# Tuning a nanobody against a SUKH-3 immunity protein

The target is the SUKH-3 immunity protein of a toxin-antitoxin system from Actinomycetes.

Target sequence: MDDDPVGVPEGLTQRARAFVRQNGVRVDALDVTRWREPWLGFGIPAEEIDRVAAYQRSWGGLVLPPALMYGGGPRYLNADTPEPSPDDGWWFEAGLRRTAVQYGFMIGPTGEFGIHGDHWVPLHASVEGWVESLSLAHHAIASAHRVTRLTGDEVEIIDLDEYELVPEVEGLADSWWRDDDTLIAVYTGEAEAFAAQEHRTTIVYEFASSG

Starting nanobody, numbered sequentially along the chain: EVQLLESGGGLVQPGGSLRLSCAASGFTFGARQMSWVRQAPGKGPEWVSGIEPFTGNTYYADSVQGRFTISRDNSKNTLYLQMNSLRAEDTAVYYCARVALDAPSPEDFEDGILSRGQGTLVTVSS

Predicted starting complex, target first:
């Protein structure tokens, strides 16, 4: 019996698995087996084709609710042709953009999920980390009694040292922090991509105390 | 760095012909789907033509079918658009585009554009 018609990928927390199962759908996605031989003929390494194939088996065609940031994130997760990356190694698209943002979404040489316009900015160490951040935001907006958005210099009001990092997000430019009553999303990806500190955004979610 | 440099535009009379070129670099040209897109003054972008990698299959918007021919030369990393029987409504800036292999339908083609050049102007006027 398969109660998972979406095909929820492995490697997610129980919260993120529930989020994908309840909100995700699958659409048709790139068939790597069709392209393997032509890609080999152009000198694309077999191991990089295998990375694309593995990504597509887990994530290909998965449509999730839009992210709060980054123009909503990819329309759906869907790889494309691997190319040499600017920083040694190979990378490929994570999925096409939903809106006309000035960057694309990429899977980096060591599996990072990030944005690339003029610069490569890894947001999370993995696509799982990206999805974990979506599930946290989805849950937090439904449960918080107060949501505060801080931008630019305002983000400096928050002293992150008083909070614990949320490890499943595997944050790089972006990071999530929490204590018992608070969840904080720190988004620096666009600020790094545009070299412009006014694009820093922090979202503070406050929950009612449970005790 | 991905670069796409269009050339070959100009002023031409109705019924005339032009050949556009697009010099590509910074990516594996032969492995990418390529398209031509145009934008007439004061209008939104319009998909014109596409060519698949490897198979070489070509596709055209109804408005240009039978008059325009897309082609590519992988040894020169160059995309071409041969435009014949030009009409005033073909007046536009023409862009060469690097396109996702699994690009959306023509109605949503903009979402499949990974990058495009700065364009070359084609003016069809008597």

None of these binders has been made or tested, so every structure and binding effect is a prediction.

## Design 1: Position 112

Asparagine goes in place of the binder's Gly112, a CDR3 residue that only grazes the target's Leu96. Predicted binding is about the same, and the starting nanobody remains the parent, the best design so far.

Asn112 rests against Leu96 and hydrogen-bonds to target Tyr76. Binder Asp102 also gains polar contacts, but binder Thr28 loses its hydrogen bonds to target Glu83, so gains and losses may cancel.

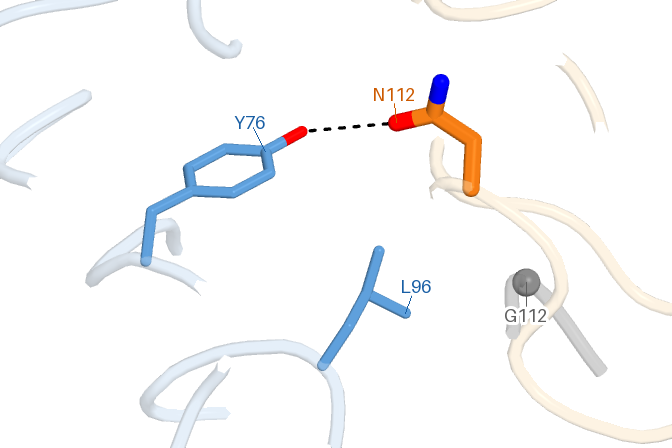
Asparagine (orange) in place of Gly112 (gray), with target Tyr76 and Leu96 in blue. The close-ups each come from a single predicted structure, whose polar contacts are dashed; a bond that most other predictions lack is treated as absent in the text.

## Design 2: Position 31

In CDR1, glutamine takes the place of Ala31, which lightly touches target Trp39, Phe42 and Thr81. The design is predicted to bind far more weakly and is dropped.

Gln31 lies against Phe42 and Thr81, so contact actually increases. A long polar side chain may be hard to accommodate beside these aromatic rings.

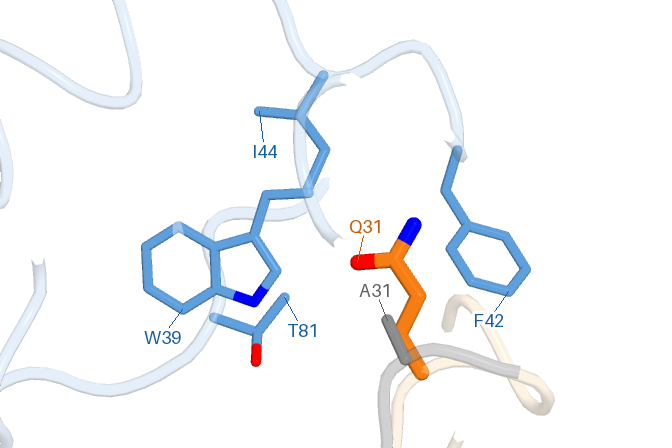
Glutamine in place of Ala31, near target Trp39, Phe42, Ile44 and Thr81.

## Design 3: Positions 27, 32 and 54

This design has methionine in place of Phe27, phenylalanine in place of Arg32 and methionine in place of Phe54. In the parent, Phe27 brushes target Glu83, Arg32 forms salt bridges with target Asp80, Glu83 and Glu93, and Phe54 covers Trp35, Pro38, Trp39 and Phe42 on a target helix.

Predicted binding weakens, and the parent stays. Met27 remains peripheral, Phe32 leans on target Thr81 and Glu83, and Met54 misses Trp39. The lost charge pairing is a plausible cause, though no replacement is isolated.

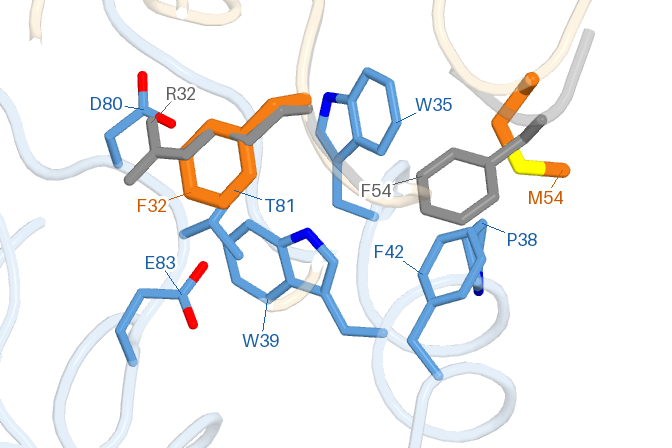
Methionine in place of Phe54 and phenylalanine in place of Arg32, with target residues including Trp35, Phe42, Asp80 and Glu83.

## Design 4: Positions 30, 31 and 32

Methionine goes in place of Gly30, asparagine in place of Ala31 and tyrosine in place of Arg32. The small original residues both skim target Phe42, while the arginine pairs with the target's acidic cluster.

This nanobody is predicted to bind much more weakly and is set aside. It cannot be placed reliably on the target, so its contacts are unknown. Crowding at position 31 would fit Design 2, but any of the replacements could contribute.

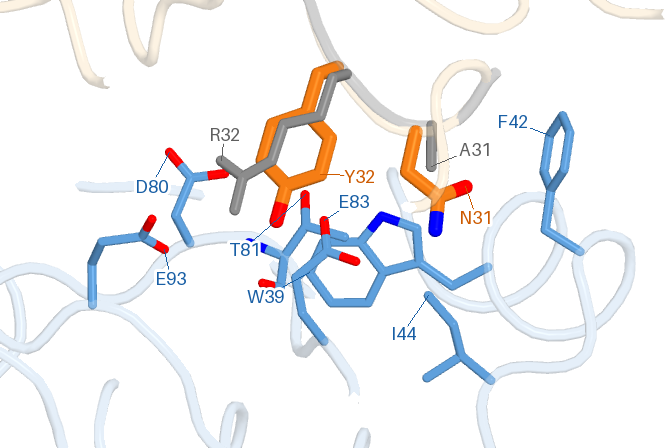
Tyrosine in place of Arg32 and asparagine in place of Ala31, overlaid on the parent's pose near target Phe42, Asp80, Glu83 and Glu93.

## Design 5: Positions 30, 101 and 111

Here arginine stands in place of Gly30, lysine in place of Leu101 and glutamate in place of Asp111. Gly30 sits at the edge of target Phe42, and Asp111 forms a salt bridge with target Arg75. Leu101 nestles against target Leu30, Trp35 and Asp80, with a backbone hydrogen bond to Asp80.

Computed binding is far weaker, leaving the parent unchanged. No trustworthy binding arrangement emerges. Putting lysine's charge against nonpolar side chains could be costly, although its effect cannot be separated from the others.

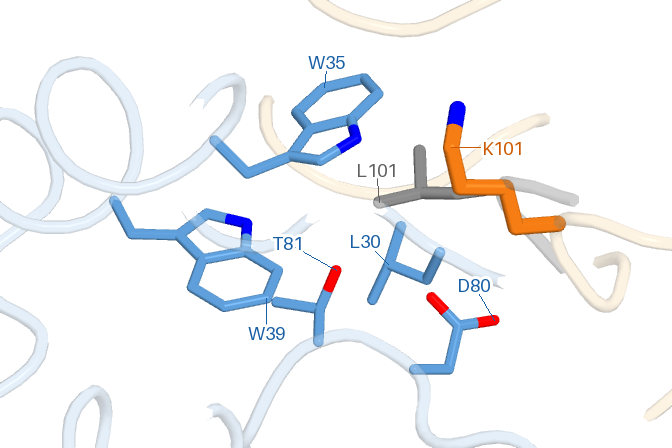
Lysine in place of Leu101, with target Leu30, Trp35, Trp39 and Asp80.

## Design 6: Position 112

Tyrosine goes in place of Gly112, which scarcely reaches target Leu96. The prediction is essentially unchanged, so glycine stays.

Tyr112 settles against Leu96, but among other shifts, binder Asp111 loses its salt bridge to target Arg75. As with asparagine, extra contact here seems to be offset elsewhere.

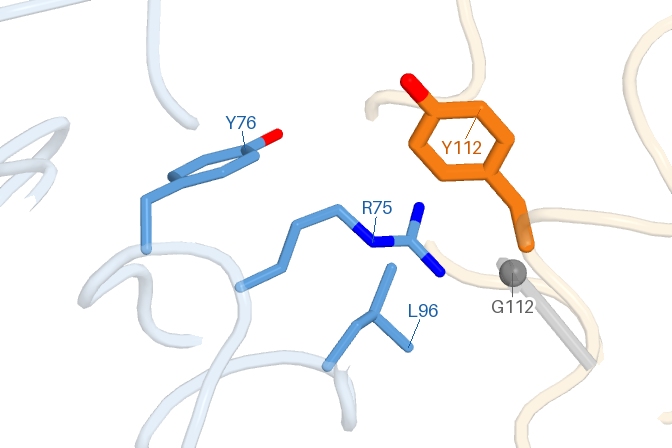
Tyrosine in place of Gly112, beside target Arg75, Tyr76 and Leu96.

## Design 7: Position 101

Glycine in place of Leu101 removes the side chain lying against target Leu30, Trp35 and Asp80. The result is predicted to bind far more weakly, and leucine is retained.

The backbone hydrogen bond to Asp80 survives, but the packing disappears, and binder Pro53 also loses touch with Trp35. This suggests that much of leucine's value lies in covering hydrophobic surface.

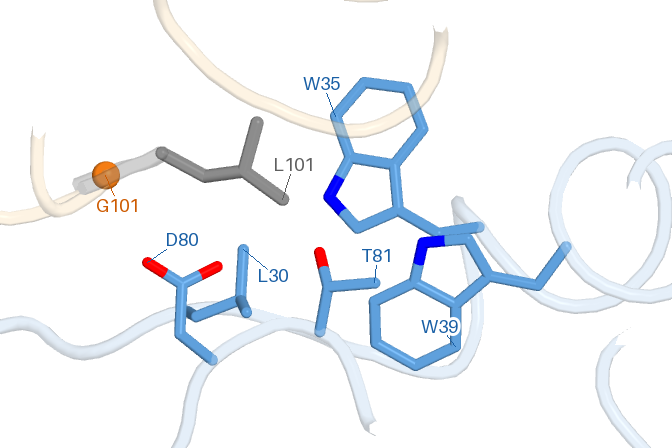
Glycine in place of Leu101, with target Leu30, Trp35, Trp39 and Asp80.

## Design 8: Positions 32, 102 and 111

The replacements are tyrosine in place of Arg32, glycine in place of Asp102 and asparagine in place of Asp111. Arg32 pairs with the target's acidic cluster and Asp111 with its Arg75, while Asp102 hydrogen-bonds to target Asn78 and the backbone of target Leu30.

Predicted binding holds roughly level, and the parent is kept. Tyr32 hydrogen-bonds to target Glu83, and the Gly102 backbone to target Asp80. Asn111 makes only glancing contacts, but binder Asp108 takes over the salt bridge to Arg75. These substitutes may explain why losing Arg32 is tolerated here.

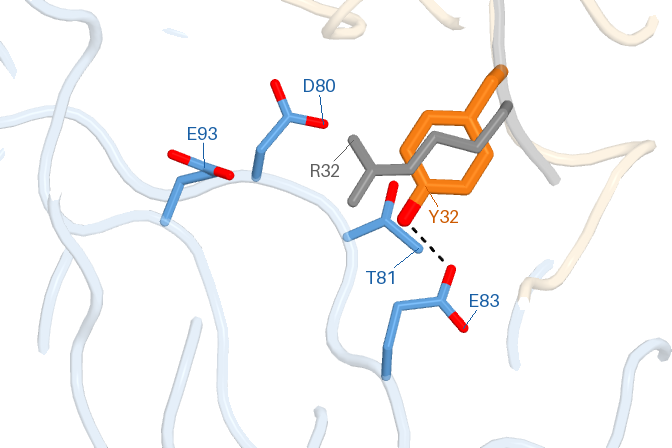
Tyrosine in place of Arg32, with target Asp80, Thr81, Glu83 and Glu93.

## Design 9: Position 54

In CDR2, isoleucine goes in place of Phe54, whose ring meets target Trp35, Pro38, Trp39 and Phe42. This design is predicted to bind more tightly and becomes the parent.

Ile54 keeps those partners except Trp39, so the contacts alone do not explain the gain. A compact, branched hydrophobic side chain may simply sit more comfortably against the helix.

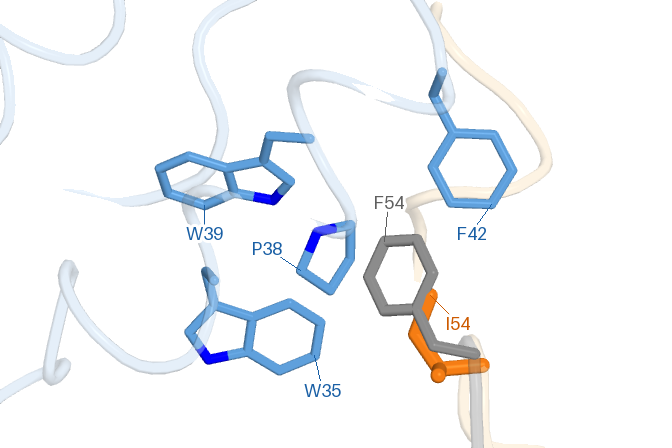
Isoleucine in place of Phe54, with target Trp35, Pro38, Trp39 and Phe42.

## Design 10: Positions 28, 103 and 111

Leucine goes in place of Thr28, phenylalanine in place of Ala103 and tyrosine in place of Asp111. Thr28 touches target Phe42 and hydrogen-bonds to target Glu83, Ala103 has no lasting contact, and Asp111 pairs with target Arg75.

Tighter binding is predicted, and all three replacements pass into the new parent. Leu28 spreads across target Phe42, Glu83, Pro84 and Trp90. Tyr111 lies along target Arg75, Arg98 and Thr99, while Phe103 finds no steady partner. The binder's Glu52, Arg98 and Asp108 gain salt bridges to the target's Arg34, Glu83 and Arg75, respectively. Broader packing probably helps, but the credit belongs to the set.

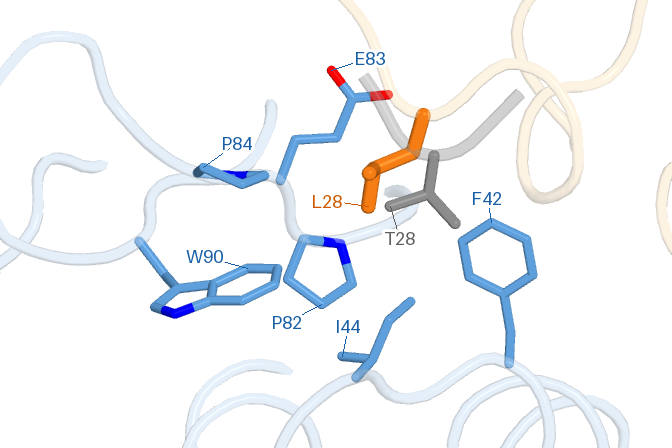
Leucine in place of Thr28, with target Phe42, Glu83, Pro84 and Trp90.

## Design 11: Position 27

Leucine takes the place of Phe27, which makes only faint contact with target Glu83. The design is expected to bind more weakly, so phenylalanine stays.

Leu27 is just as peripheral, yet binder Leu28 loses its packing against Glu83, and binder Arg32 and Glu52 lose salt bridges to target Glu93 and Arg34. The ring may support the shape of CDR1, positioning its neighbors for contact.

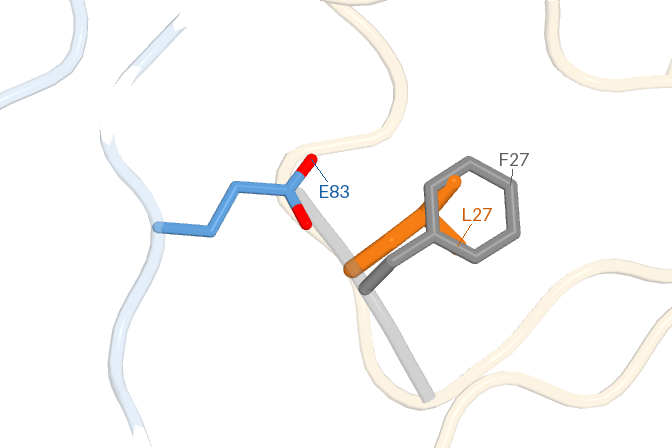
Leucine in place of Phe27, near target Glu83.

## Design 12: Positions 98, 101 and 111

CDR3 receives lysine in place of Arg98, tyrosine in place of Leu101 and glutamate in place of Tyr111. In the parent, binder Arg98 pairs with target Glu83, Leu101 contacts target Leu30, Trp35, Trp39 and Asp80, and Tyr111 rests on target Arg75, Arg98 and Thr99.

The combination is predicted to bind more weakly and is not kept. Lys98 preserves the salt bridge, but Tyr101 no longer packs against Trp39 or Asp80. Glu111 keeps Thr99 and gains a backbone hydrogen bond to target Arg97, while leaving the arginines that tyrosine covered. Reduced packing at either position could be responsible.

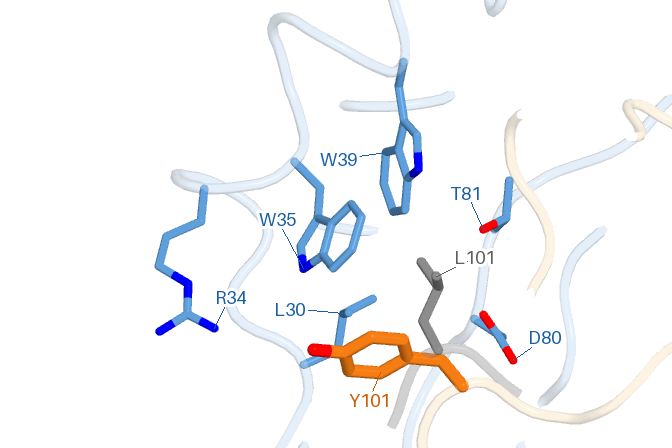
Tyrosine in place of Leu101, with target Leu30, Trp35, Trp39 and Asp80.

## Design 13: Positions 32, 53 and 54

Glycine goes in place of Arg32, serine in place of Pro53 and valine in place of Ile54. Arg32 engages the target's acidic cluster, Pro53 its Trp35, and Ile54 its Pro38 and Phe42.

Modelled binding is weaker, and the parent stands. Ser53 and Val54 maintain contact with the helix, whereas Gly32 has no stable partner. Losing arginine's salt bridges with little in return is the likeliest reason, though the CDR2 replacements may also matter.

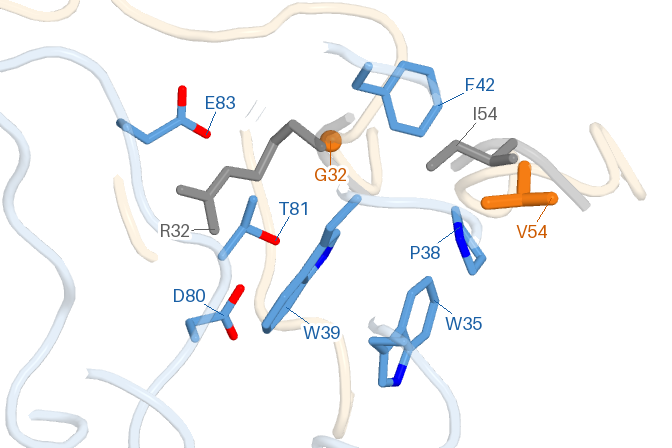
Valine in place of Ile54 and glycine in place of Arg32, with target residues including Trp35, Phe42, Asp80 and Glu83.

## Design 14: Position 28

Threonine returns in place of Leu28, which spans target Phe42, Glu83, Pro84 and Trp90. The reversal is predicted to bind more weakly, so leucine remains.

Thr28 reaches only Phe42, and binder Arg32 loses its salt bridge to target Glu93. This isolates one part of Design 10 and suggests that leucine's larger nonpolar surface helps in its own right.

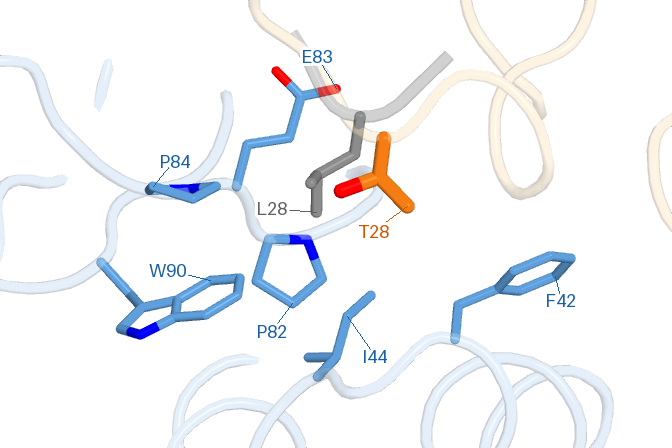
Threonine in place of Leu28, with target Phe42, Glu83, Pro84 and Trp90.

## Design 15: Position 114

Tyrosine goes in place of Leu114, a CDR3 residue that leans on target Glu93. The design is predicted to bind more tightly and takes over as parent.

Tyr114 lies against target Asp80, Glu93 and Leu96 and hydrogen-bonds to Asp80. CDR1 gains hydrogen bonds to target Thr81 and Glu83, although some contacts go, including the salt bridge from binder Arg98 to Glu83. Tyrosine seems to suit this mixed surface, offering a ring for packing and a hydroxyl for a carboxylate.

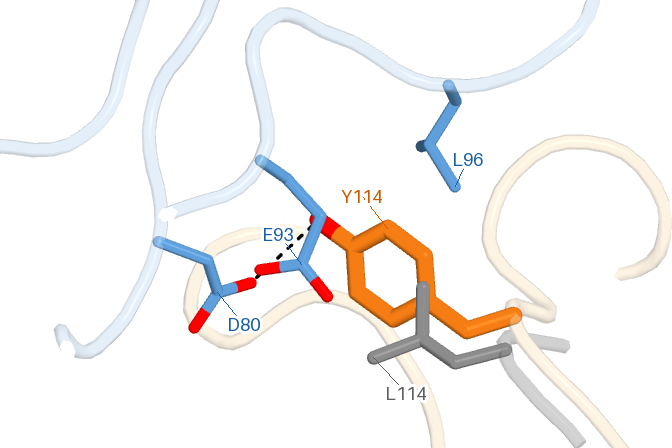
Tyrosine in place of Leu114, with target Asp80, Glu93 and Leu96.

## Design 16: Position 101

Aspartate takes the place of Leu101, which sits among target Leu30, Trp35 and Trp39 and bonds through its backbone to target Asp80. Predicted binding drops sharply, and the replacement is discarded.

No dependable complex is available to inspect. Aspartate would probably both strip away hydrophobic contact and bring a negative charge close to Asp80.

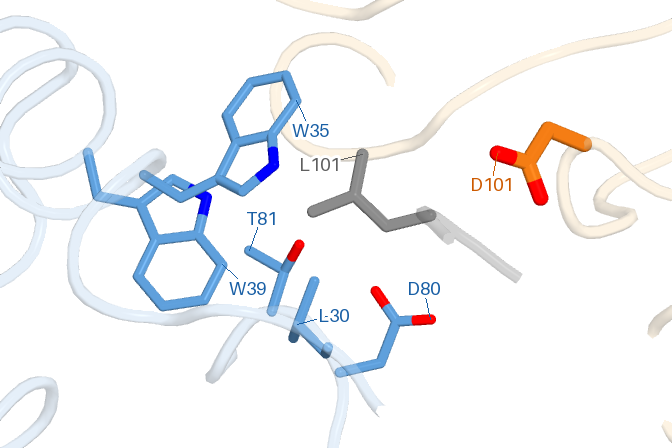
Aspartate in place of Leu101, overlaid on the parent's pose near target Leu30, Trp35, Trp39 and Asp80.

## Design 17: Position 114

Methionine goes in place of Tyr114, which contacts target Asp80, Glu93 and Leu96 and hydrogen-bonds to Asp80. This version is predicted to bind more weakly, so tyrosine stays.

Met114 touches the same residues but lacks the hydrogen bond, and the CDR1 hydrogen bonds gained in Design 15 vanish too. Packing alone appears not to reproduce tyrosine's benefit.

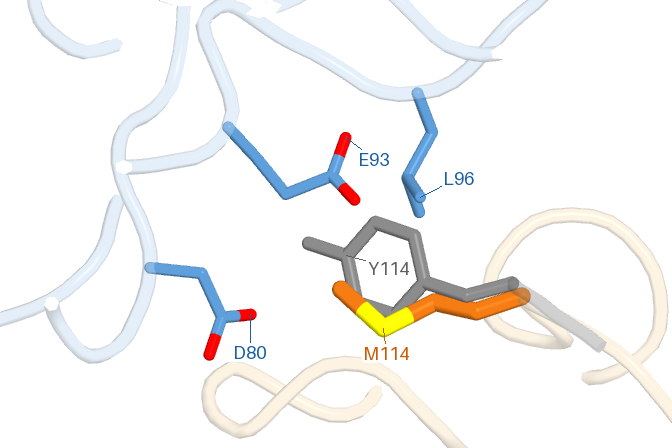
Methionine in place of Tyr114, with target Asp80, Glu93 and Leu96.

## What this target wants from a binder

The best overall is Design 15, which has a confidently modelled interface and is predicted to bind far more tightly than the starting nanobody. It carries leucine in place of Thr28, isoleucine in place of Phe54, phenylalanine in place of Ala103, and tyrosine in place of both Asp111 and Leu114.

Final sequence: EVQLLESGGGLVQPGGSLRLSCAASGFLFGARQMSWVRQAPGKGPEWVSGIEPITGNTYYADSVQGRFTISRDNSKNTLYLQMNSLRAEDTAVYYCARVALDFPSPEDFEYGIYSRGQGTLVTVSS

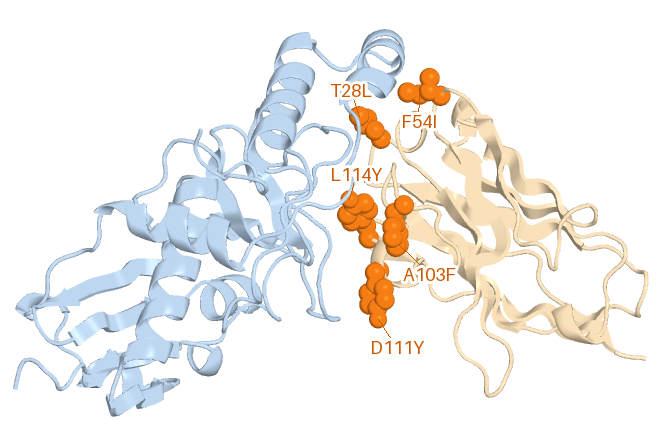
The final complex, with the target pale blue, the binder pale orange and side chains that differ from the start as orange spheres.

The predictions favor medium-sized aliphatic side chains around the target's aromatic helix. Binder Leu101 covers target Leu30, Trp35 and Trp39, and every design that replaces it fares worse. Binder Ile54 meets target Pro38 and Phe42, while binder Leu28 reaches from Phe42 to the target loop at Pro84.

At the target's acidic Asp80, Glu83 and Glu93, they favor positive charge and hydrogen-bond donors, supplied by binder Arg32, Arg98 and Tyr114. Tyrosine at position 32 is tolerated in one combination. Binder Tyr111, resting on target Arg75, and binder Phe103 belong to a favorable set, but neither is shown to help alone.

The predictions also favor keeping a small alanine at binder position 31 and phenylalanine at 27, despite their modest contacts, and show no gain from enlarging Gly112. The things to avoid are glycine or a charge at 101, a long polar side chain at 31, and giving up the polar contacts at 32 or 114 with nothing to take their place.